A minibinder against a bacterial DUF6036 domain-containing protein

A helical tyrosine lay at the centre of the site on the target, a bacterial DUF6036 domain-containing protein, flanked by leucines, an exposed strand edge and a charged helix. The binding outcomes below were predicted from modelled interfaces, so structures and results alike were computed rather than measured.

Target sequence: MPESTLERKLQVLAQITQRLQAHNVRPVLVGGTALELYTAGAYATADMDLVVADRARAAQILQEMGFQPHGRHWFHPDWEVAIEIPDTDLAGDYARLLELQLSDGRSVFCIGVEDLVVDRLNAAVHWGSTEDRRWAKELLREHAVRMDWSYLRQRAEAEGTLQMLETLWQEVQDEDASGTVE

Starting binder: FLEKYGGNYAYRLTNGDQWIIVRNPGAPDRPVAATITVAIAMAIYPEHAEELREDLKEIINDPKNSEEEKEDARDGLELLERIMKRMKKKQ

Modelled complex:
């Protein structure tokens, strides 16, 4: 049995992914659990947000696995995992997904780090989320050195969040130069 | 704990008889960034932080690895040190 909530979420997601792939549908992990992975667990959540092209098929599979509908969520009372399907198409590039392949050969797929930054920036700019501004900044602090900045800037410009991206990146650089820790 | 996998395209994280391979499926012949692998490793297996540090140093110090591979591992190690410092402050 998985020993941590995150390990449990990955095992559950692997099962969901396997069942959906039998119908040529690949779920993509986005949102809070993707943030949990990229921030080394600094963010933590019981929920999983999945982009799934076929909502009806996903609902059927979740019911077969024992998930119960609960408002906008699917909740499994034994595993204590909640699932949302906020969208049917990825806001980002499917070629940039991250794959985690488990020892039994099953895989899970996660939004790329650049697209996750844009997702958090959208929340900060368009929905006024102070919390998600902070997480976008943290993603930059941790991963900016290996990001595709041409792509990141292009995506942020298309979403109207480029100014916030540049502001946050400047803040990270200023904090590193001064040795200031938040 | 951490090792290069698939001809330097991926990393494998091993914990006992379980493992996770981290890779880019859209570009299978392009290495996944070590910073991403470090974040995932610490999210799932924080108890392996010291082993992860030593494994990254091994990559950095192996003359068979390219300068690009060594620099990627250095970026990963820098992130790991920041994460470990954060963890100590929470104790």
């Amino acid at each position: 049995m998985p020993e941590s909530t995150l390990e449990r979420k990955l095992q559950v997601l692997a099962q969901i992914t396997q069942r959906l792939q039998a119908h040529n549908v690949r779920p993509v992990l986005v949102g809070g659990t993707a943030l949990e992975l990229y921030t080394a667990g600094a963010y933590a959540t019981a929920d999983m947000d999945l982009v799934v092209a076929d909502r009806a098929r996903a609902a059927q599979i979740l019911q077969e696995m024992g998930f119960q509908p609960h408002g906008r969520h699917w909740f499994h009372p034994d595993w204590e995992v909640a699932i949302e399907i906020p969208d049917t198409d990825l806001a980002g590039d499917y070629a940039r997904l991250l794959e985690l392949q488990l020892s039994d050969g099953r895989s899970v797929f996660c939004i790329g780090v650049e697209d996750l930054v844009v997702d958090r920036l959208n929340a900060a700019v368009h929905w006024g989320s102070t919390e998600d501004r902070r997480w976008a900044k943290e993603l930059l602090r941790e991963h900016a050195v290996r990001m595709d900045w041409s792509y990141l800037r292009q995506r942020a410009e298309a979403e109207g969040t480029l100014q916030m991206l540049e502001t946050l990146w400047q803040e990270v650089q200023d904090e590193d130069a001064s040795g200031t820790v938040e | 704990f951490l090792e290069k996998y698939g001809g330097n395209y991926a990393y494998r994280l091993t914990n006992g008889d379980q493992w996770i391979i981290v890779r880019n499926p859209g570009a299978p012949d392009r290495p996944v960034a070590a910073t991403i692998t470090v974040a995932i490793a610490m999210a799932i297996y924080p108890e392996h932080a010291e082993e992860l540090r030593e494994d990254l140093k091994e990559i950095i110090n192996d003359p068979k690895n390219s300068e690009e591979e060594k620099e990627d591992a250095r970026d990963g190690l820098e992130l790991l040190e920041r994460i470990m410092k954060r963890m100590k402050k929470k104790q």

The binder's third strand, residues 19 to 23, paired with the target's E99, Q101 and S103. Its first helix crossed the target's L37, Y38 and A40, and its third helix faced the charged stretch from E138 to R146. Every substitution was made in the binder, on the running best, which began as the starting design.

(1) Q18E/D72S/L79Q replaced a hydrogen-bond partner of the target's S103, a salt-bridge partner of R146 and a leucine resting on E142. Predicted binding was essentially unchanged. E18 approached the target's like-charged E7, and S72 and Q79 only grazed the surface. A new salt bridge from binder R82 to target E142 may have compensated.

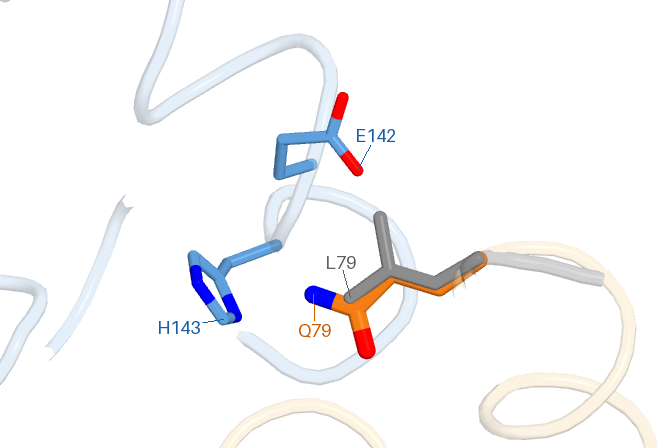
L79Q beside E142 and H143, with the old side chain in gray, the new one in orange and target residues in blue. In every panel, a dashed line is a polar contact in that particular model; a bond that most other predictions lack is treated as absent in the text.

(2) I21V/A39R/A43E altered a strand residue paired with the target's Q101 and two first-helix alanines, A39 against target Y38 and A40, and A43 against A40. The modelled interface deteriorated sharply. V21 kept the pairing and R39 reached target E142, but E43 made little contact, and binder I40 and I83 lost their packing. Long, charged side chains probably prevented the helix from seating closely.

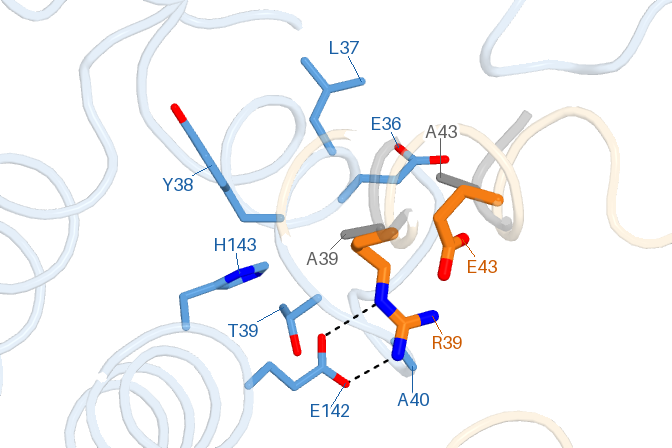
A39R and A43E near target residues E36 to A40, E142 and H143.

(3) V32S/I36Q/R82K changed an isoleucine lying on the target's Y38 and L98, and residues that merely brushed L98 and R141. Computed binding held roughly level. Q36 kept both of the isoleucine's partners, suggesting that this position could accept a polar group; S32 lost contact and K82 remained marginal.

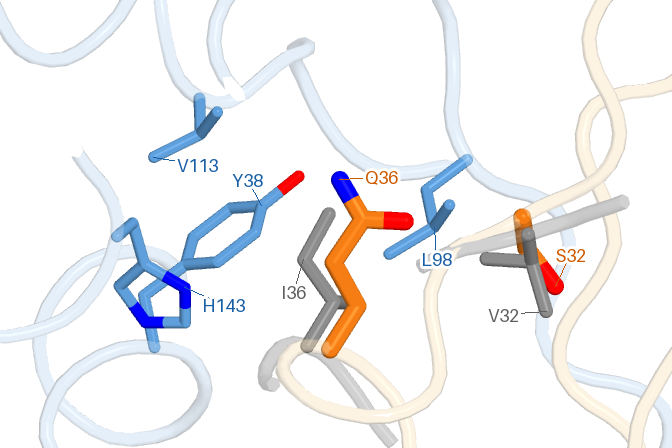
I36Q and V32S with the target's Y38, L98, V113 and H143.

(4) In R23Y/N24F/A39M, the arginine had formed a salt bridge with the target's E99 and a hydrogen bond with Q101, the asparagine had skimmed L97 and L98, and the alanine had touched Y38 and A40. The predicted effect was negative. Y23 kept the backbone pairing but lost the polar side-chain bonds, and F24 found no stable partner. M39 extended to target E142 and H143, while binder T35 lost its hydrogen bond to H143. Either crowding or the lost bonds could have been responsible.

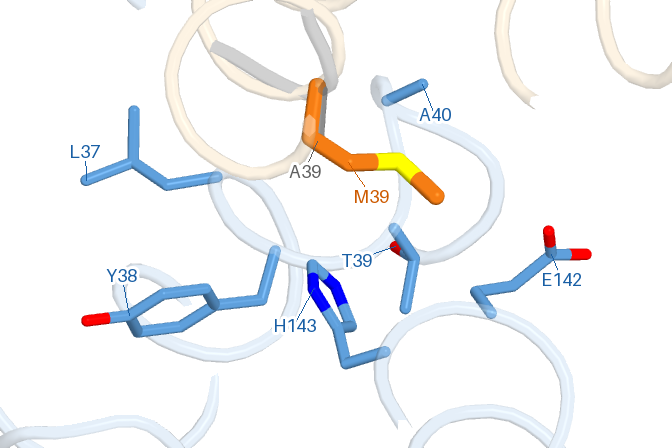
A39M among target residues L37 to A40, E142 and H143.

(5) A39L/Y45F/D75A replaced the same alanine, a tyrosine at the fringe of the target's E7, and an aspartate that packed on V145 and paired with R146. Computed binding went down steeply. L39 spread to target T39, E142 and H143, F45 stayed peripheral, and A75 could form no salt bridge. Binder T35 and D72 also lost contacts, so the leucine may have wedged the helices away from the target.

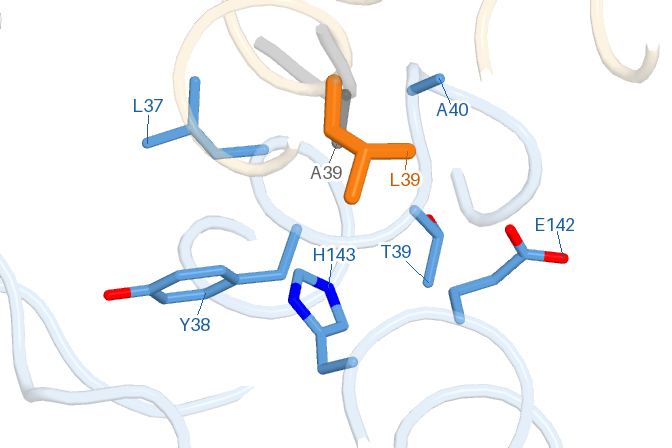
A39L with target residues L37 to A40, E142 and H143.

(6) D17Q/I20T/A43W involved a loop residue just reaching the target's S103, an isoleucine on L100 and L102, and the alanine on A40. There was no appreciable change in predicted binding. Q17 lost contact and T20 retained only target L100, whereas W43 covered L6, L10, L37 and A40 and hydrogen-bonded to E36. Position 43 apparently had room for a large ring, whose gains may have offset the loss at position 20.

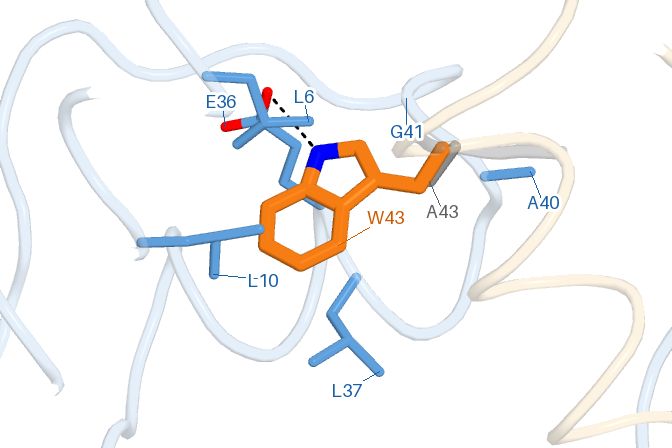
A43W beside the target's L6, L10, E36, L37, A40 and G41.

(7) W19G/N24R/I36T exchanged a tryptophan lying on the target's L102 and S103, the asparagine near L97 and L98, and the isoleucine on Y38 and L98. The modelled interface improved, and this design became the running best. G19 preserved the backbone bond to target S103, R24 bonded to the backbone of R96, and T36 kept L98. Binder A43 and I44 now packed on target L37, suggesting that the helix had resettled favourably, although no single substitution could be credited.

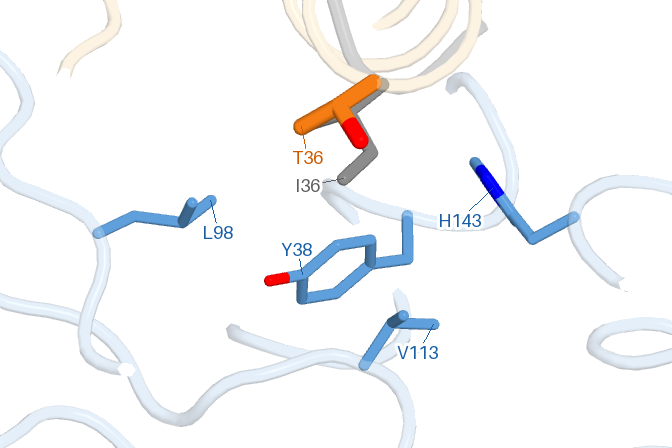
I36T with the target's Y38, L98, V113 and H143.

(8) R30Q/A39L/Y45P replaced an arginine bonded to the backbone of the target's A95 and close to R96, the alanine on Y38, and the tyrosine near E7. Predicted binding was greatly reduced. The complex could not be modelled reliably, so no new contacts could be assigned. Bulk at position 39 was again a suspect, though proline might also have distorted the loop after the first helix.

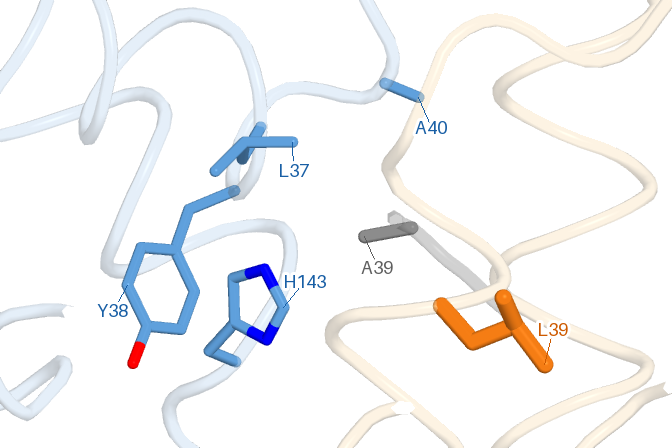
A39L laid onto the earlier design's pose, with the target's L37, Y38, A40 and H143.

(9) Q18K/G26E/Y45F changed a glutamine loosely adjoining the target's M1, E7 and S103, a glycine without a lasting contact, and the tyrosine near E7. The modelled interaction got stronger, making this the running best. K18 formed a salt bridge with target E7, while E26 formed another with target R26 and packed on Y94 and A95. Because F45 made no steady contact, charge matching at the rim was the likeliest explanation.

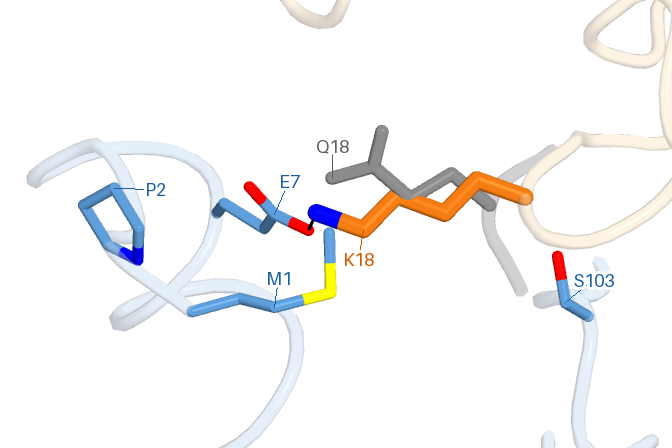
Q18K near the target's M1, P2, E7 and S103.

(10) A33P/I44L/E68D altered an alanine on the target's R146, an isoleucine on L10 and L37, and a glutamate outside the interface. The predicted effect was neutral. P33 still lay on target R146, D68 stayed clear, and L44 traded L37 for L6 and E7 while keeping L10, apparently an equivalent fit. Binder R24 lost its hydrogen bond without evident cost.

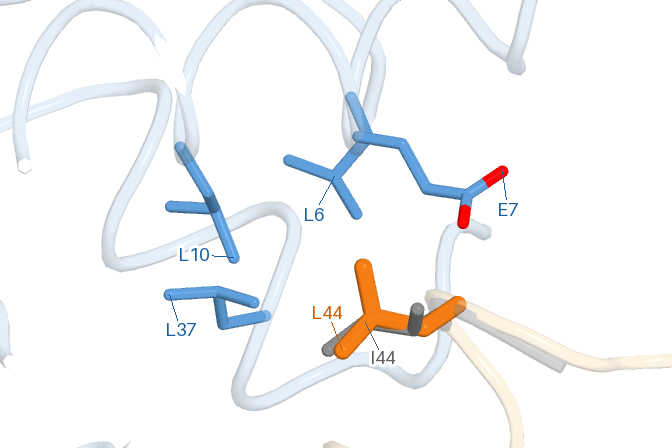
I44L among the target's L6, E7, L10 and L37.

(11) F1M/A33P/M42L replaced the noncontacting first residue, the alanine on the target's R146 and a methionine at the margin of A40. Computed binding scarcely moved. Each new residue reproduced its predecessor's contact or lack of one, which probably explained the tolerance.

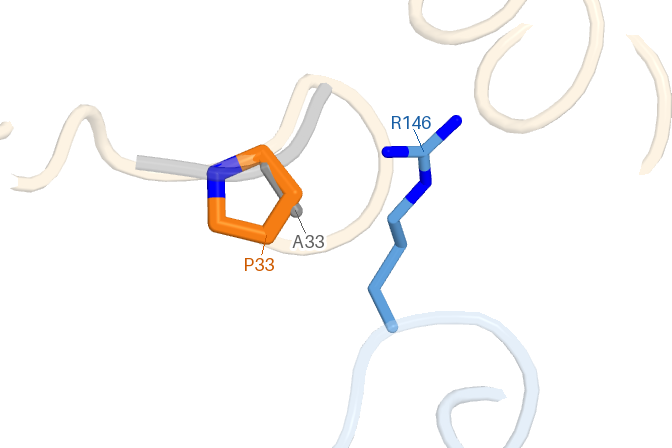
A33P beside the target's R146.

(12) G7N/I59M/E68D changed binder residues that had no persistent contact with the target. The modelled interaction stayed about as strong. The replacements also remained outside the interface and presumably had little means of influencing it.

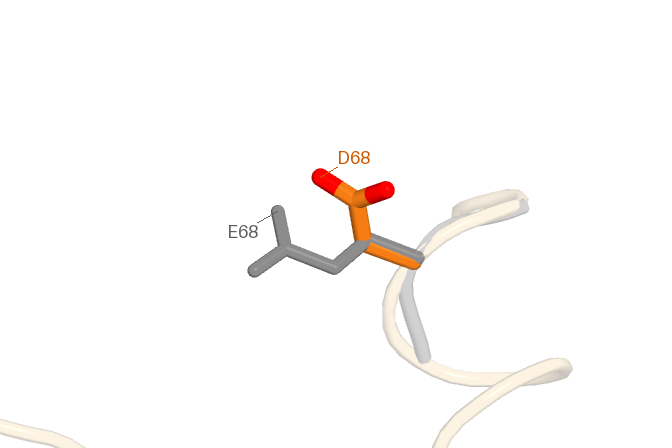
E68D, with no target residue close enough to be drawn.

(13) In I20K/R30A/R86K, the isoleucine had packed on the target's L100 and R30 had lain near R96, while R86 had bonded to the backbone of T39 and formed salt bridges with E138 and E142. The predicted effect was strongly negative. The binder shifted, K20 and A30 made no lasting contact, and K86 only grazed target E138. Binder I21 lost its strand pairing and K18 its salt bridge. A charge facing the target's leucines may have unseated the strand, compounding the loss of the arginine's bonds.

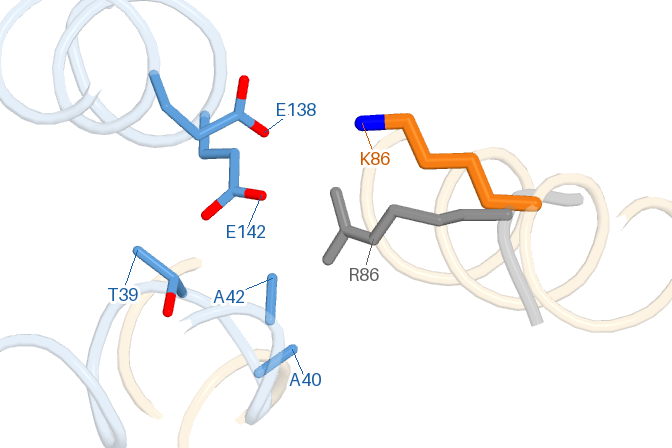
R86K near the target's T39, A40, A42, E138 and E142.

(14) I21F/R23H/A27R changed the strand residues paired with the target's Q101 and E99, including the salt-bridging arginine, and an alanine brushing A95. Predicted binding remained about the same. Both backbone pairings survived, F21 packed on target Q101 and H23 hydrogen-bonded to E99. R27 gained packing on A95 but approached the like-charged R96. The strand seemed to rely more on its backbone than on these particular side chains.

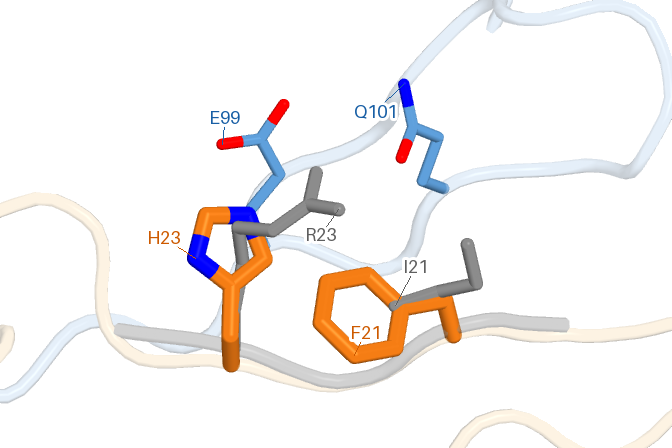
R23H and I21F opposite the target's E99 and Q101.

(15) D17Y/A39F/R82H replaced the aspartate near the target's S103, the alanine on Y38 and an arginine resting on R141. The modelled interaction became much weaker. Y17 stayed marginal, H82 bonded to target E142, and F39 reached T39, A40, E142 and H143. Binder T36, D72 and D75 all lost packing, consistent with the ring propping the surfaces apart.

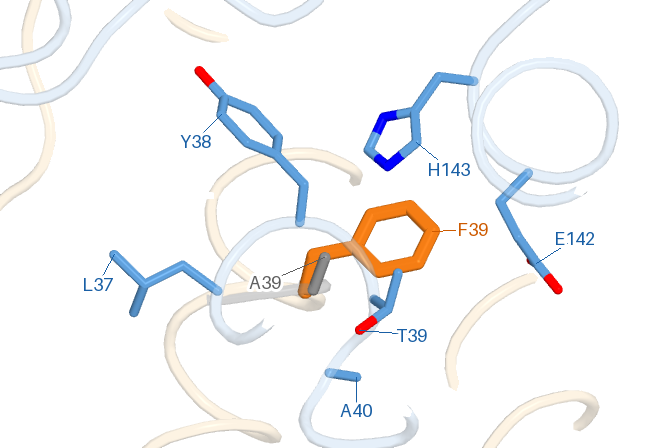
A39F among target residues L37 to A40, E142 and H143.

(16) P25M/I40A/R86K changed a proline on the target's L98, E99 and F109, an isoleucine on L37 and L100, and the arginine engaging T39, E138 and E142. The modelled interface deteriorated severely. M25 kept target F109 but turned to L97, and the neighbouring R24 and E26 lost their polar bonds. The binder's new A40 scarcely reached L37. K86 kept the salt bridges, though not the bond to T39, so the rearranged loop and diminished hydrophobic core were the likelier causes.

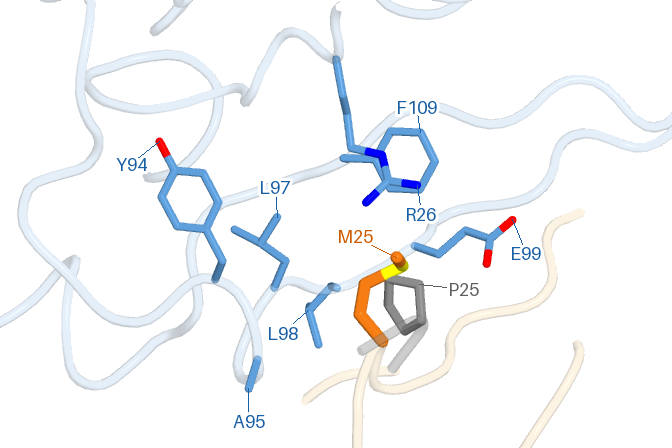
P25M with the target's R26, Y94, A95, L97 to E99 and F109.

(17) I20T/I44M/R86M replaced the isoleucines on the target's L100 and on L10 and L37, together with the same arginine. Computed binding went down. T20 made only glancing contacts, M44 kept L10 alone, and M86 left the interface; binder K18 also lost its salt bridge. Since I20T had been tolerated in design 6, the other substitutions were plausible causes, although W43 may have masked its cost there.

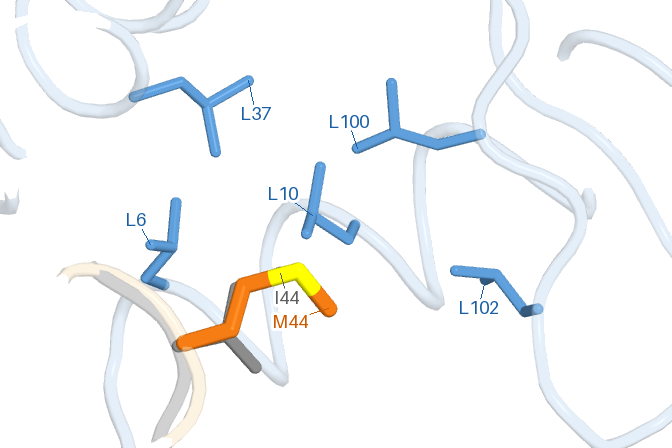
I44M near the target's L6, L10, L37, L100 and L102.

Design 9 was the best overall, with a confidently modelled interface and better predicted binding than the start. It carried Q18K/W19G/N24R/G26E/I36T/Y45F.

Final binder: FLEKYGGNYAYRLTNGDKGIIVRRPEAPDRPVAATTTVAIAMAIFPEHAEELREDLKEIINDPKNSEEEKEDARDGLELLERIMKRMKKKQ

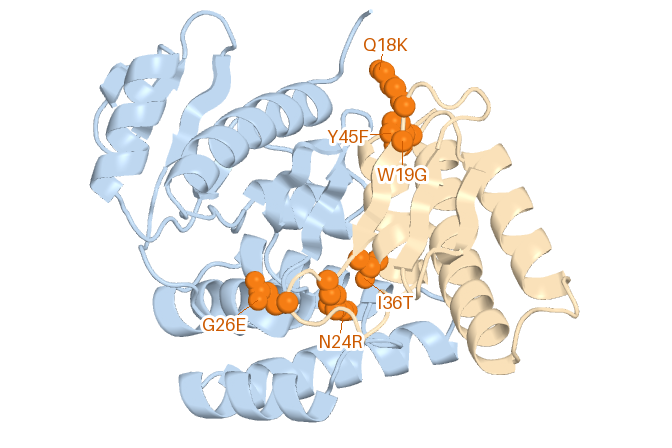
The final complex, with the target in pale blue, the binder in pale orange and side chains that differ from the start as orange spheres.

Taken together, the predictions favoured a binder strand paired with the target's E99, Q101 and S103, with some side-chain freedom at positions 19, 21 and 23. They favoured hydrophobic residues at binder positions 20, 22, 40 and 44 over the target's leucines, and proline at 25 against L98 and F109. Position 39, facing target Y38, appeared to need a very small side chain, since every design that enlarged it had reduced predicted binding, whereas position 43 accommodated tryptophan. Around this core, the preferred charges were lysine at 18 for target E7, glutamate at 26 for R26, aspartate at 75 for R146, and arginine at 86 for E138 and E142. Although substitutions were never tested singly, the predictions argued against bulk at 39, charge at 20 or 43, shortening the isoleucine at 40, and replacing the arginine at 86.